Minibinder design against Immunity protein 44

The target was Immunity protein 44 from Alphaproteobacteria, or possibly one domain of it.

Target sequence: MDIFFTSVGHGKLGRQLNEIYMPMNRVLKDRLGERDYGPGLKKWFLLFGMLPADFDGHDAPERVQFKRKEKVFDLRLHLSNEAFRQADEAGRKALVVDCMLRSLDLIEAKKIPDFDIQALKADVEAIARAEGWVT

Starting minibinder: DDDDDKKKIKKIAKKFDKFTKKLEKEIPKLSSEQVVEKFYSFVSKLFFRPSSKLLEVLQNIAQIRFDKIMDAYLAKQ

Backbone model:
């Protein structure tokens, strides 16, 4: 399965977000890239949207879109600038895992035929525990 | 292999340059939400297809461009 995570965040906090999720994305791609969950979904695309706090507290816009012909789930989820700024490194990883799990819940809710979302969720949760991203 | 990747990166950088120039001209007419939404929509469309080999290079380009756009927006406040 193709897994592709990206982010848009401003300045130092944006760069710090990149430093957190990019290694996590590499681990998931390495562990899950050759796994087959069925033909119903080929790509999990997740954008972590994080606005700077000086944007008068506006949350990043969210988007949930299933591209049926391409078999791609295109998600853009909010990651709180305030929560991320206040968290230590372990807390920042937990915030990213929370976005990943929320993304999987949204994929599950779409009820995609011929795709084992429960196996994908189980594998992501197991990797998160094994890597120490969550307690 | 490497030559194909270099061509893809160069093409994407040109698309970012064109997009950035256009968005910078529009900044006086846009809210913060509109600037962010336009940038997120561009990034989502652009990153929809890249291989994993290009991921980190493309993210680095996107970060530089987002910083430029947001710095220009905040300077107008």
């Amino acid at each position: 399965m193709d897994i592709f995570f990206t982010s848009v965040g401003h300045g130092k906090l944006g760069r710090q977000l990149n430093e957190i999720y990019m290694p996590m994305n590499r681990v998931l791609k390495d562990r899950l890239g050759e796994r087959d969950y069925g033909p119903g979904l080929k790509k999990w695309f997740l954008l972590f949207g994080m606005l700077p706090a000086d944007f008068d507290g506006h949350d990043a816009p969210e988007r949930v879109q299933f591209k049926r012909k391409e078999k791609v789930f295109d998600l853009r989820l909010h990651l709180s600038n305030e929560a991320f700024r206040q968290a230590d490194e372990a807390g920042r990883k937990a915030l990213v895992v929370d976005c990943m799990l929320r993304s999987l819940d949204l994929i599950e809710a779409k009820k995609i035929p011929d795709f084992d979302i429960q196996a994908l969720k189980a594998d992501v949760e197991a990797i998160a525990r094994a890597e120490g991203w969550v307690t | 292999d490497d030559d194909d990747d270099k061509k893809k990166i160069k093409k994407i950088a040109k698309k970012f340059d064109k997009f950035t120039k256009k968005l910078e001209k529009e900044i006086p007419k846009l809210s913060s939400e509109q600037v962010v939404e336009k940038f997120y929509s561009f990034v989502s469309k652009l990153f929809f297809r890249p291989s994993s080999k290009l991921l980190e290079v493309l993210q680095n380009i996107a970060q530089i461009r987002f910083d430029k756009i947001m710095d220009a927006y905040l300077a107008k406040q």

All structures and binding effects described here were computed, not measured.

Round 1 combined Y40→M/L55→A in the binder. Y40, on helix 2, had rested against target V8, G49 and R76, and L55, on helix 3, against target F4. The pair roughly matched the starting design in silico and was dropped. M40 met target L47 and R76, while A55 only grazed target F4 and K29. Either both mutations were neutral or their effects cancelled.

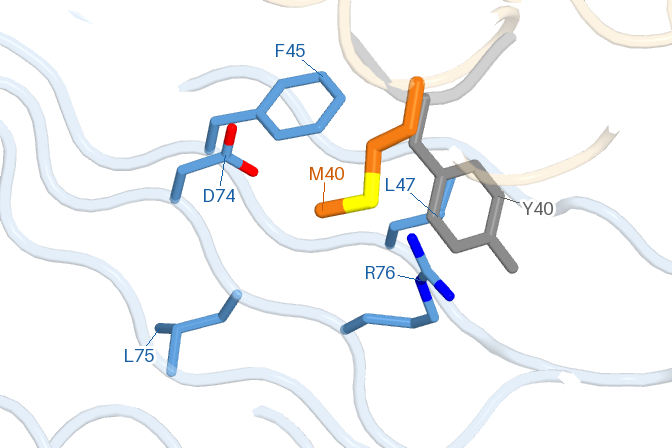
Y40→M near target F45, L47 and R76, with the old binder laid onto the new pose, the old side chain gray, the new orange and target residues blue. Dashes in these pictures mark polar contacts in a single prediction; the text goes by what most predictions agree on, which may be fewer bonds.

Round 2 tried S44→V on helix 2, where serine had skimmed target F45, L47, D74 and R76. Predicted binding hardly changed, so serine stayed. Valine sat more snugly against target D74 and R76, but these charged partners probably offered it little.

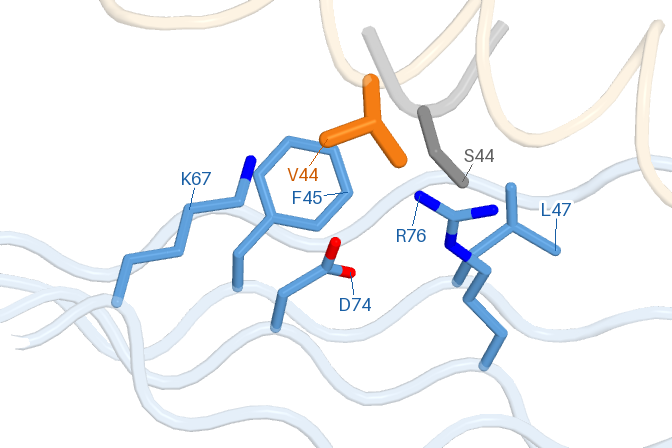
S44→V beside target F45, L47, D74 and R76.

In round 3, E37→Y/F66→L replaced a helix 2 glutamate salt-bridged to target R76 and a helix 3 ring lying on the target's V8, G9 and H10 loop. The variant was a poorer predicted binder. It could not be placed reliably on the target, leaving the cause unclear.

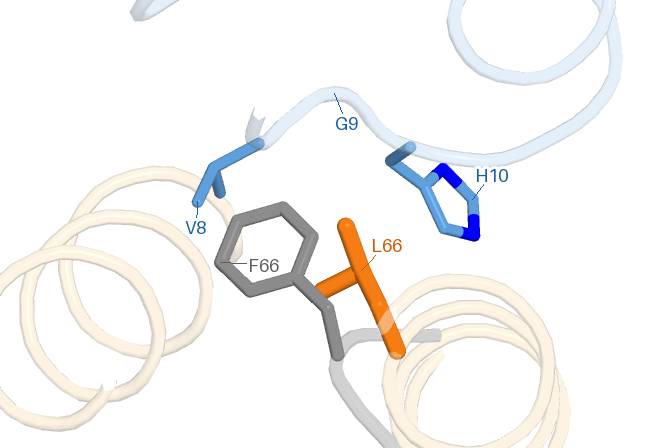
F66→L beside target V8, G9 and H10.

Round 4 introduced V36→Y/M70→Q. V36, on helix 2, had touched target L51, and M70, on helix 3, target H10 and F55. The pair underperformed in silico. No dependable pose emerged, so crowding by tyrosine or loss of methionine's nonpolar contact could only be conjectured.

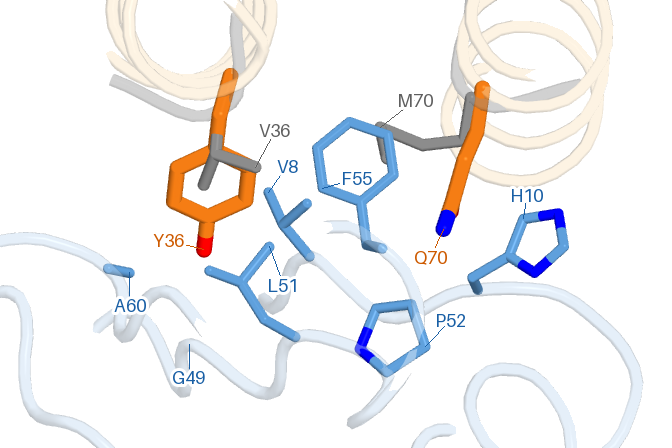
V36→Y/M70→Q with target H10, L51 and F55.

Round 5 made E37→W, again replacing the salt-bridge partner of target R76. It came out about level in silico, and the starting design remained the current lead. Tryptophan lay against target A60 and P61, perhaps offsetting the missing bridge and the lost contacts of binder Y73 and L74 with target F55.

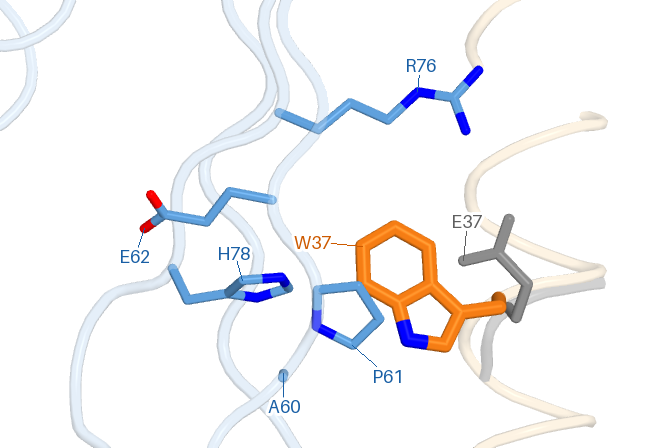
E37→W near target A60, P61 and R76.

Round 6 tested L74→F near the end of helix 3, where leucine had contacted target D54 and F55. This was neither a better nor a poorer predicted binder and was set aside. The ring reached target H10, P52 and D54 but left target F55, apparently an even trade.

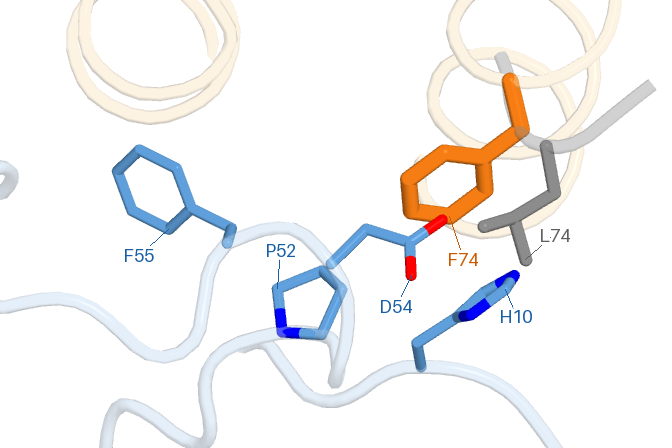
L74→F among target H10, P52, D54 and F55.

Round 7 placed P50→V in the loop between helices 2 and 3, where proline had leaned on target F4. The variant outperformed the starting design by a wide margin in silico and became the current lead. The V50 backbone hydrogen-bonded to target K43, binder R49 formed a salt bridge with target E70, and binder S52 bonded to target D2. Unlike proline, valine has a backbone NH and no constraining ring, which probably let the loop settle against the target's strands.

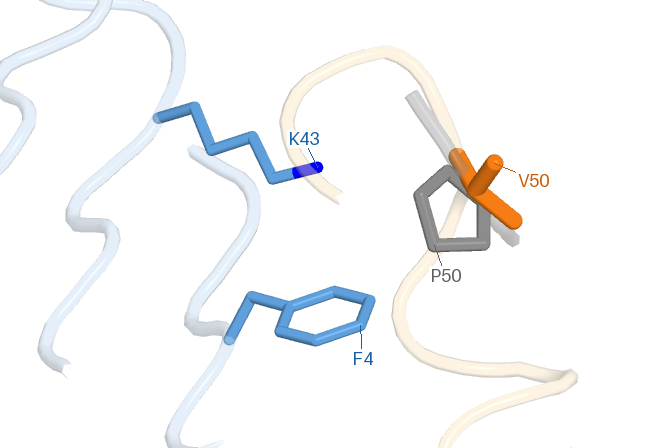
P50→V beside target F4 and K43.

Round 8 tried Q59→M on helix 3. Glutamine had hydrogen-bonded to target T6, Y21 and the S7 backbone, and touched target M22. The result was a far poorer predicted binder than the current lead. Methionine rested on target T6 and S7, but nonpolar contact apparently could not replace the amide's hydrogen bonds.

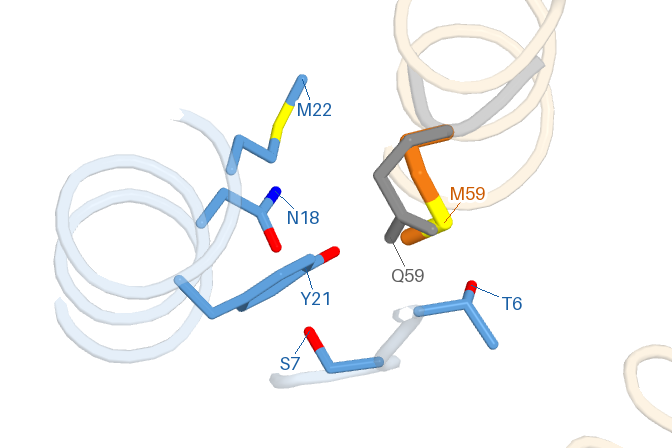
Q59→M with target T6, S7, Y21 and M22.

Round 9 paired S44→K/F48→S on helix 2. S44 had brushed target F45, L47 and D74, while F48 had contacted target K67, E70 and V72 and bonded through its backbone to target K43. The variant underperformed in silico. K44 formed a salt bridge with target D74 but approached the positive target residues R63 and K67, and S48 touched target F45. The pose shifted, and binder Y40 lost its bond to the target V8 backbone. Charge repulsion may have contributed, though neither mutation was isolated.

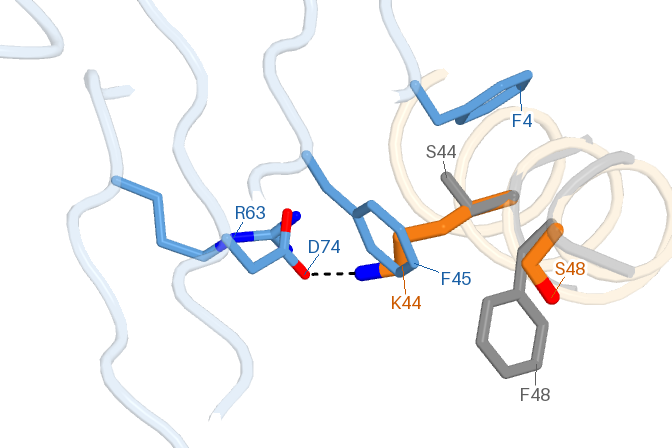
S44→K/F48→S near target F45, R63 and D74, with the old binder laid onto the new pose.

In round 10, F47→V changed a helix 2 residue that had lain against target F4 and F45 and made a backbone hydrogen bond to target K43. It underperformed the current lead heavily in silico. Valine still reached both rings, but the backbone bond disappeared, as did the bridge from binder R49 to target E70. The larger aromatic side chain probably helped seat this whole segment.

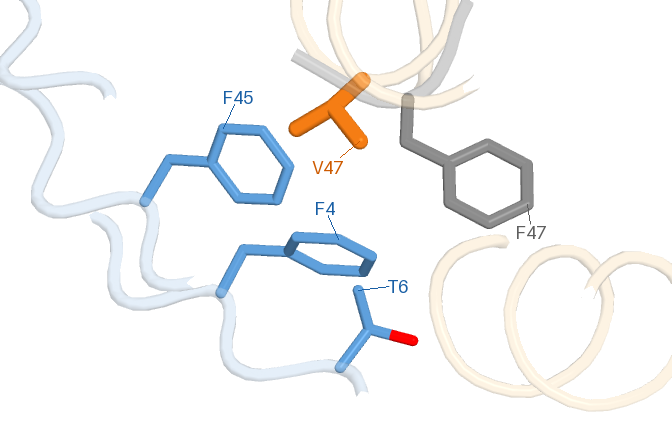
F47→V with target F4, T6 and F45.

Round 11 tested E37→S/F66→S, replacing the glutamate paired with target R76 and the ring covering target V8, G9 and H10. The variant roughly tied the current lead in silico and was not adopted. Both serines made only faint contact, while binder L74 regained target F55. Neither original side chain seemed essential in this setting.

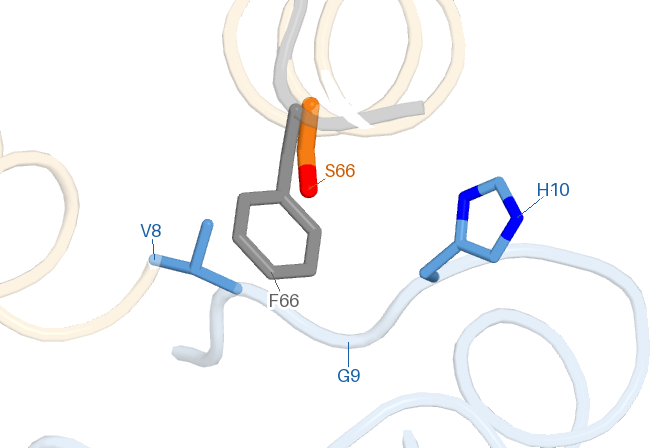
F66→S beside target V8, G9 and H10.

Round 12 made Q63→I on helix 3, where glutamine had hydrogen-bonded to target N18 and the G9 backbone and touched target R15. A much poorer predicted binder resulted. Isoleucine merely leaned on target N18, and binder Y40 lost its bonds to the target V8 and M50 backbones. The site seemed to need a polar side chain.

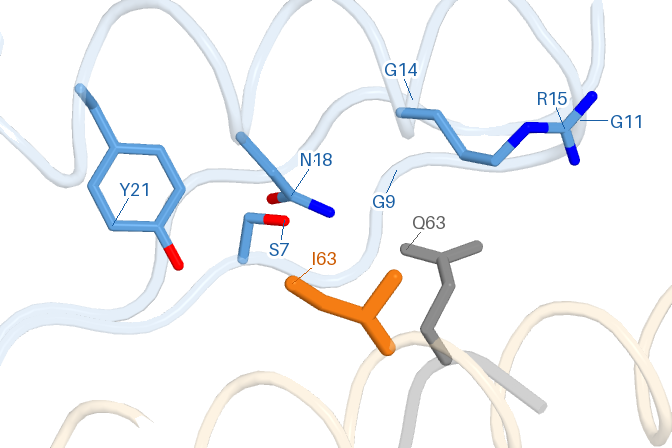
Q63→I near target G9, R15 and N18.

Round 13 tried Q59→N, shortening the side chain that had reached target T6, S7, Y21 and M22. In silico, it greatly underperformed the current lead. No trustworthy pose was found, but because asparagine retains the amide, insufficient reach was a plausible cause.

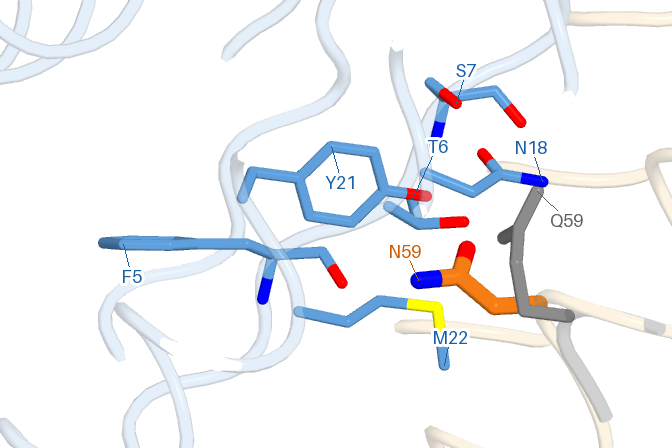
Q59→N near target T6, S7, Y21 and M22, with the variant laid onto the earlier design's pose.

Round 14 applied L55→A alone, at a leucine that by then contacted target F4, F5 and N25. This was a far better predicted binder and became the current lead, carrying V50 with it. Alanine still touched target F4, while hydrogen bonds from binder S52 to target K29 and binder Q59 to target T6 disappeared. These contacts did not explain the gain, though a smaller side chain may have let helix 3 sit more comfortably. In round 1, M40 or the loop proline might have masked the benefit.

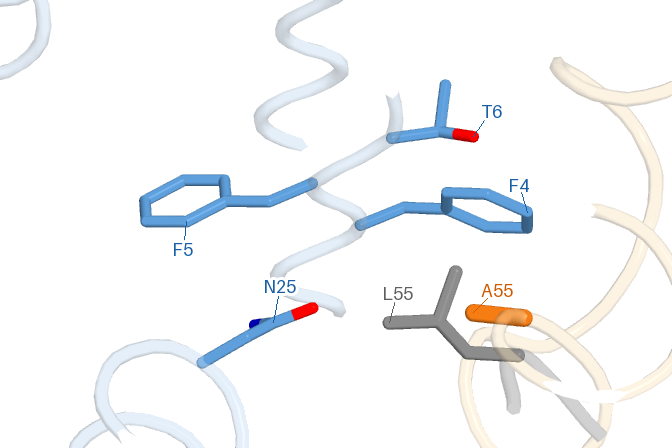
L55→A with target F4, F5 and N25.

Round 15 repeated Q59→M in the new background, where glutamine had hydrogen-bonded to target N18 and the S7 backbone and touched target M22. It underperformed sharply in silico. Methionine lay against target N18 and M22 without those bonds, and binder S52 lost its bond to the target I3 backbone. As in round 8, the missing amide was the likely cause.

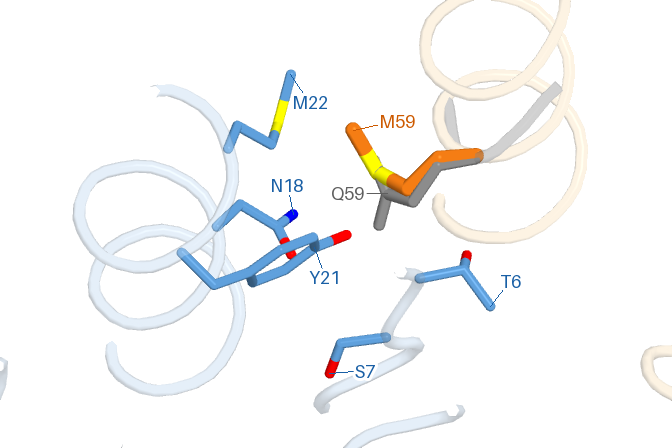
Q59→M with target S7, N18 and M22.

Round 16 combined S41→D/F48→S on helix 2. S41 had only grazed target R76, while F48 had rested on target K67, E70 and V72, its backbone bonded to target K43. The pair outperformed the current lead in silico, and both mutations were carried forward. D41 formed salt bridges with target R63 and R76, as binder E37 gave up its bridge to the latter. S48 kept the backbone bond, touched target F45 and hydrogen-bonded to target K67. An acid plausibly suited this basic patch better than the lysine of round 9, but the credit could not be divided between the mutations.

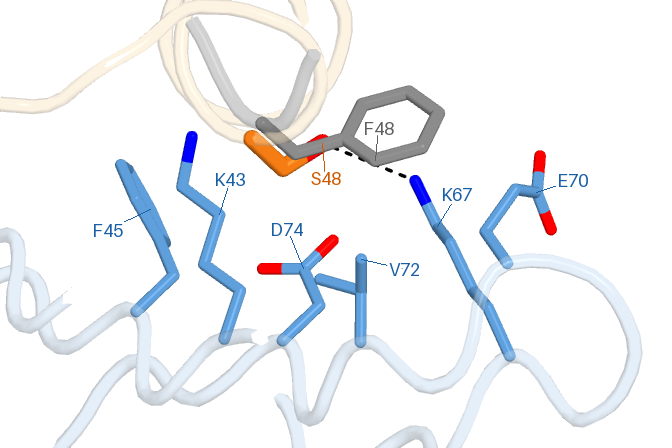
F48→S among target K43, F45, K67, E70 and V72.

Round 17 introduced F47→I/F66→S, replacing the ring against target F4 and F45 and the one over target V8, G9 and H10. The variant was a far poorer predicted binder. I47 kept its partners and S66 hydrogen-bonded to the target S7 and G9 backbones, but the pose moved, parting binder Y40 from target G49 and binder V43 from target L47. Rounds 10 and 11 made position 47 the likelier cause, without proving it.

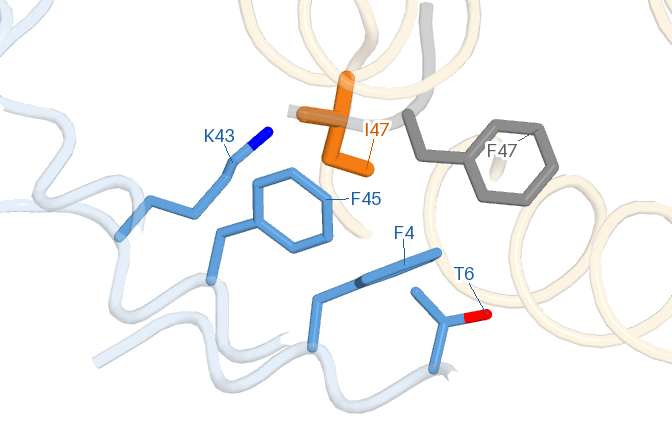
F47→I beside target F4, K43 and F45.

Round 18 put A62→K on helix 3, where alanine had scarcely reached target V8. It underperformed by a large margin in silico. Lysine hydrogen-bonded to target T6, S7 and Y21, but binder Q59 lost its bond to the target S7 backbone and binder S52 its backbone bond to target D2. The long side chain probably displaced Q59 from a more favorable arrangement.

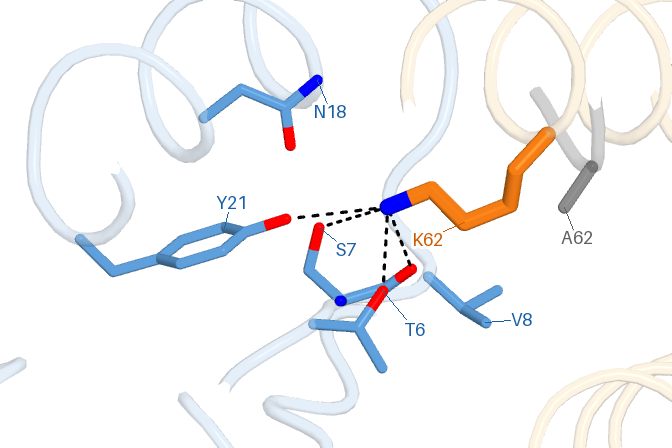
A62→K near target T6, S7, V8 and Y21.

Round 19 tested L74→Q, at a leucine that had touched target D54. Predicted binding was about the same, and the current lead stood. Glutamine only brushed target H10, suggesting, as in round 6, that this position contributed little.

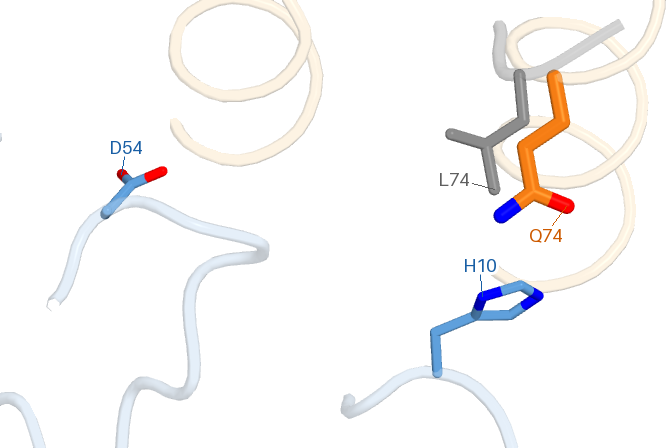
L74→Q with target H10 and D54.

The best design overall came from round 16 and carried S41→D/F48→S/P50→V/L55→A. It was a far better predicted binder than the start, with a confidently modelled interface.

Final sequence: DDDDDKKKIKKIAKKFDKFTKKLEKEIPKLSSEQVVEKFYDFVSKLFSRVSSKLAEVLQNIAQIRFDKIMDAYLAKQ

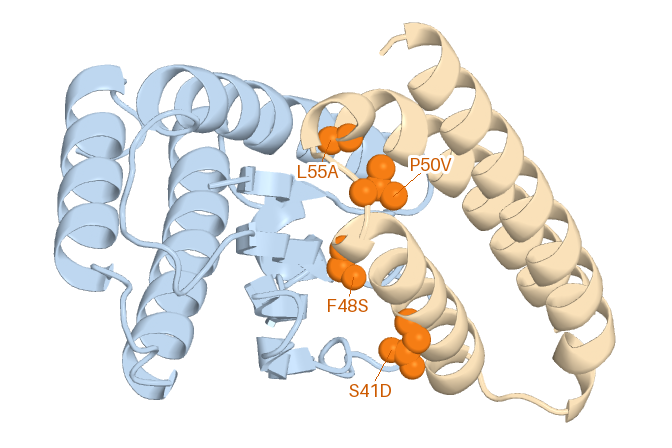
The whole final complex, with the target pale blue, the binder pale orange and the side chains that differ from the start as orange spheres.

The predictions favored, most clearly, a binder with valine rather than proline at 50, its backbone free to bond to target K43, and, in that background, a small alanine at 55 against target F4. They also favored an aromatic ring at 47 against target F4 and F45, and glutamines at 59 and 63 reaching the target S7 and G9 backbones. Aspartate at 41, facing target R63 and R76, and serine at 48, facing target K67, were supported only as a pair. Binder Y40 and S52 were well connected in the modelled interface, although neither was mutated alone.

Binder positions 37 and 66 tolerated some substitutions, depending on the accompanying mutation, and 74 tolerated both that were tried. The predictions argued against branched aliphatic residues at 47, a shorter or nonpolar side chain at 59, isoleucine at 63 and lysine at 62. Less certainly, they disfavored V36→Y/M70→Q together and a positive charge at 44 beside the target's basic patch.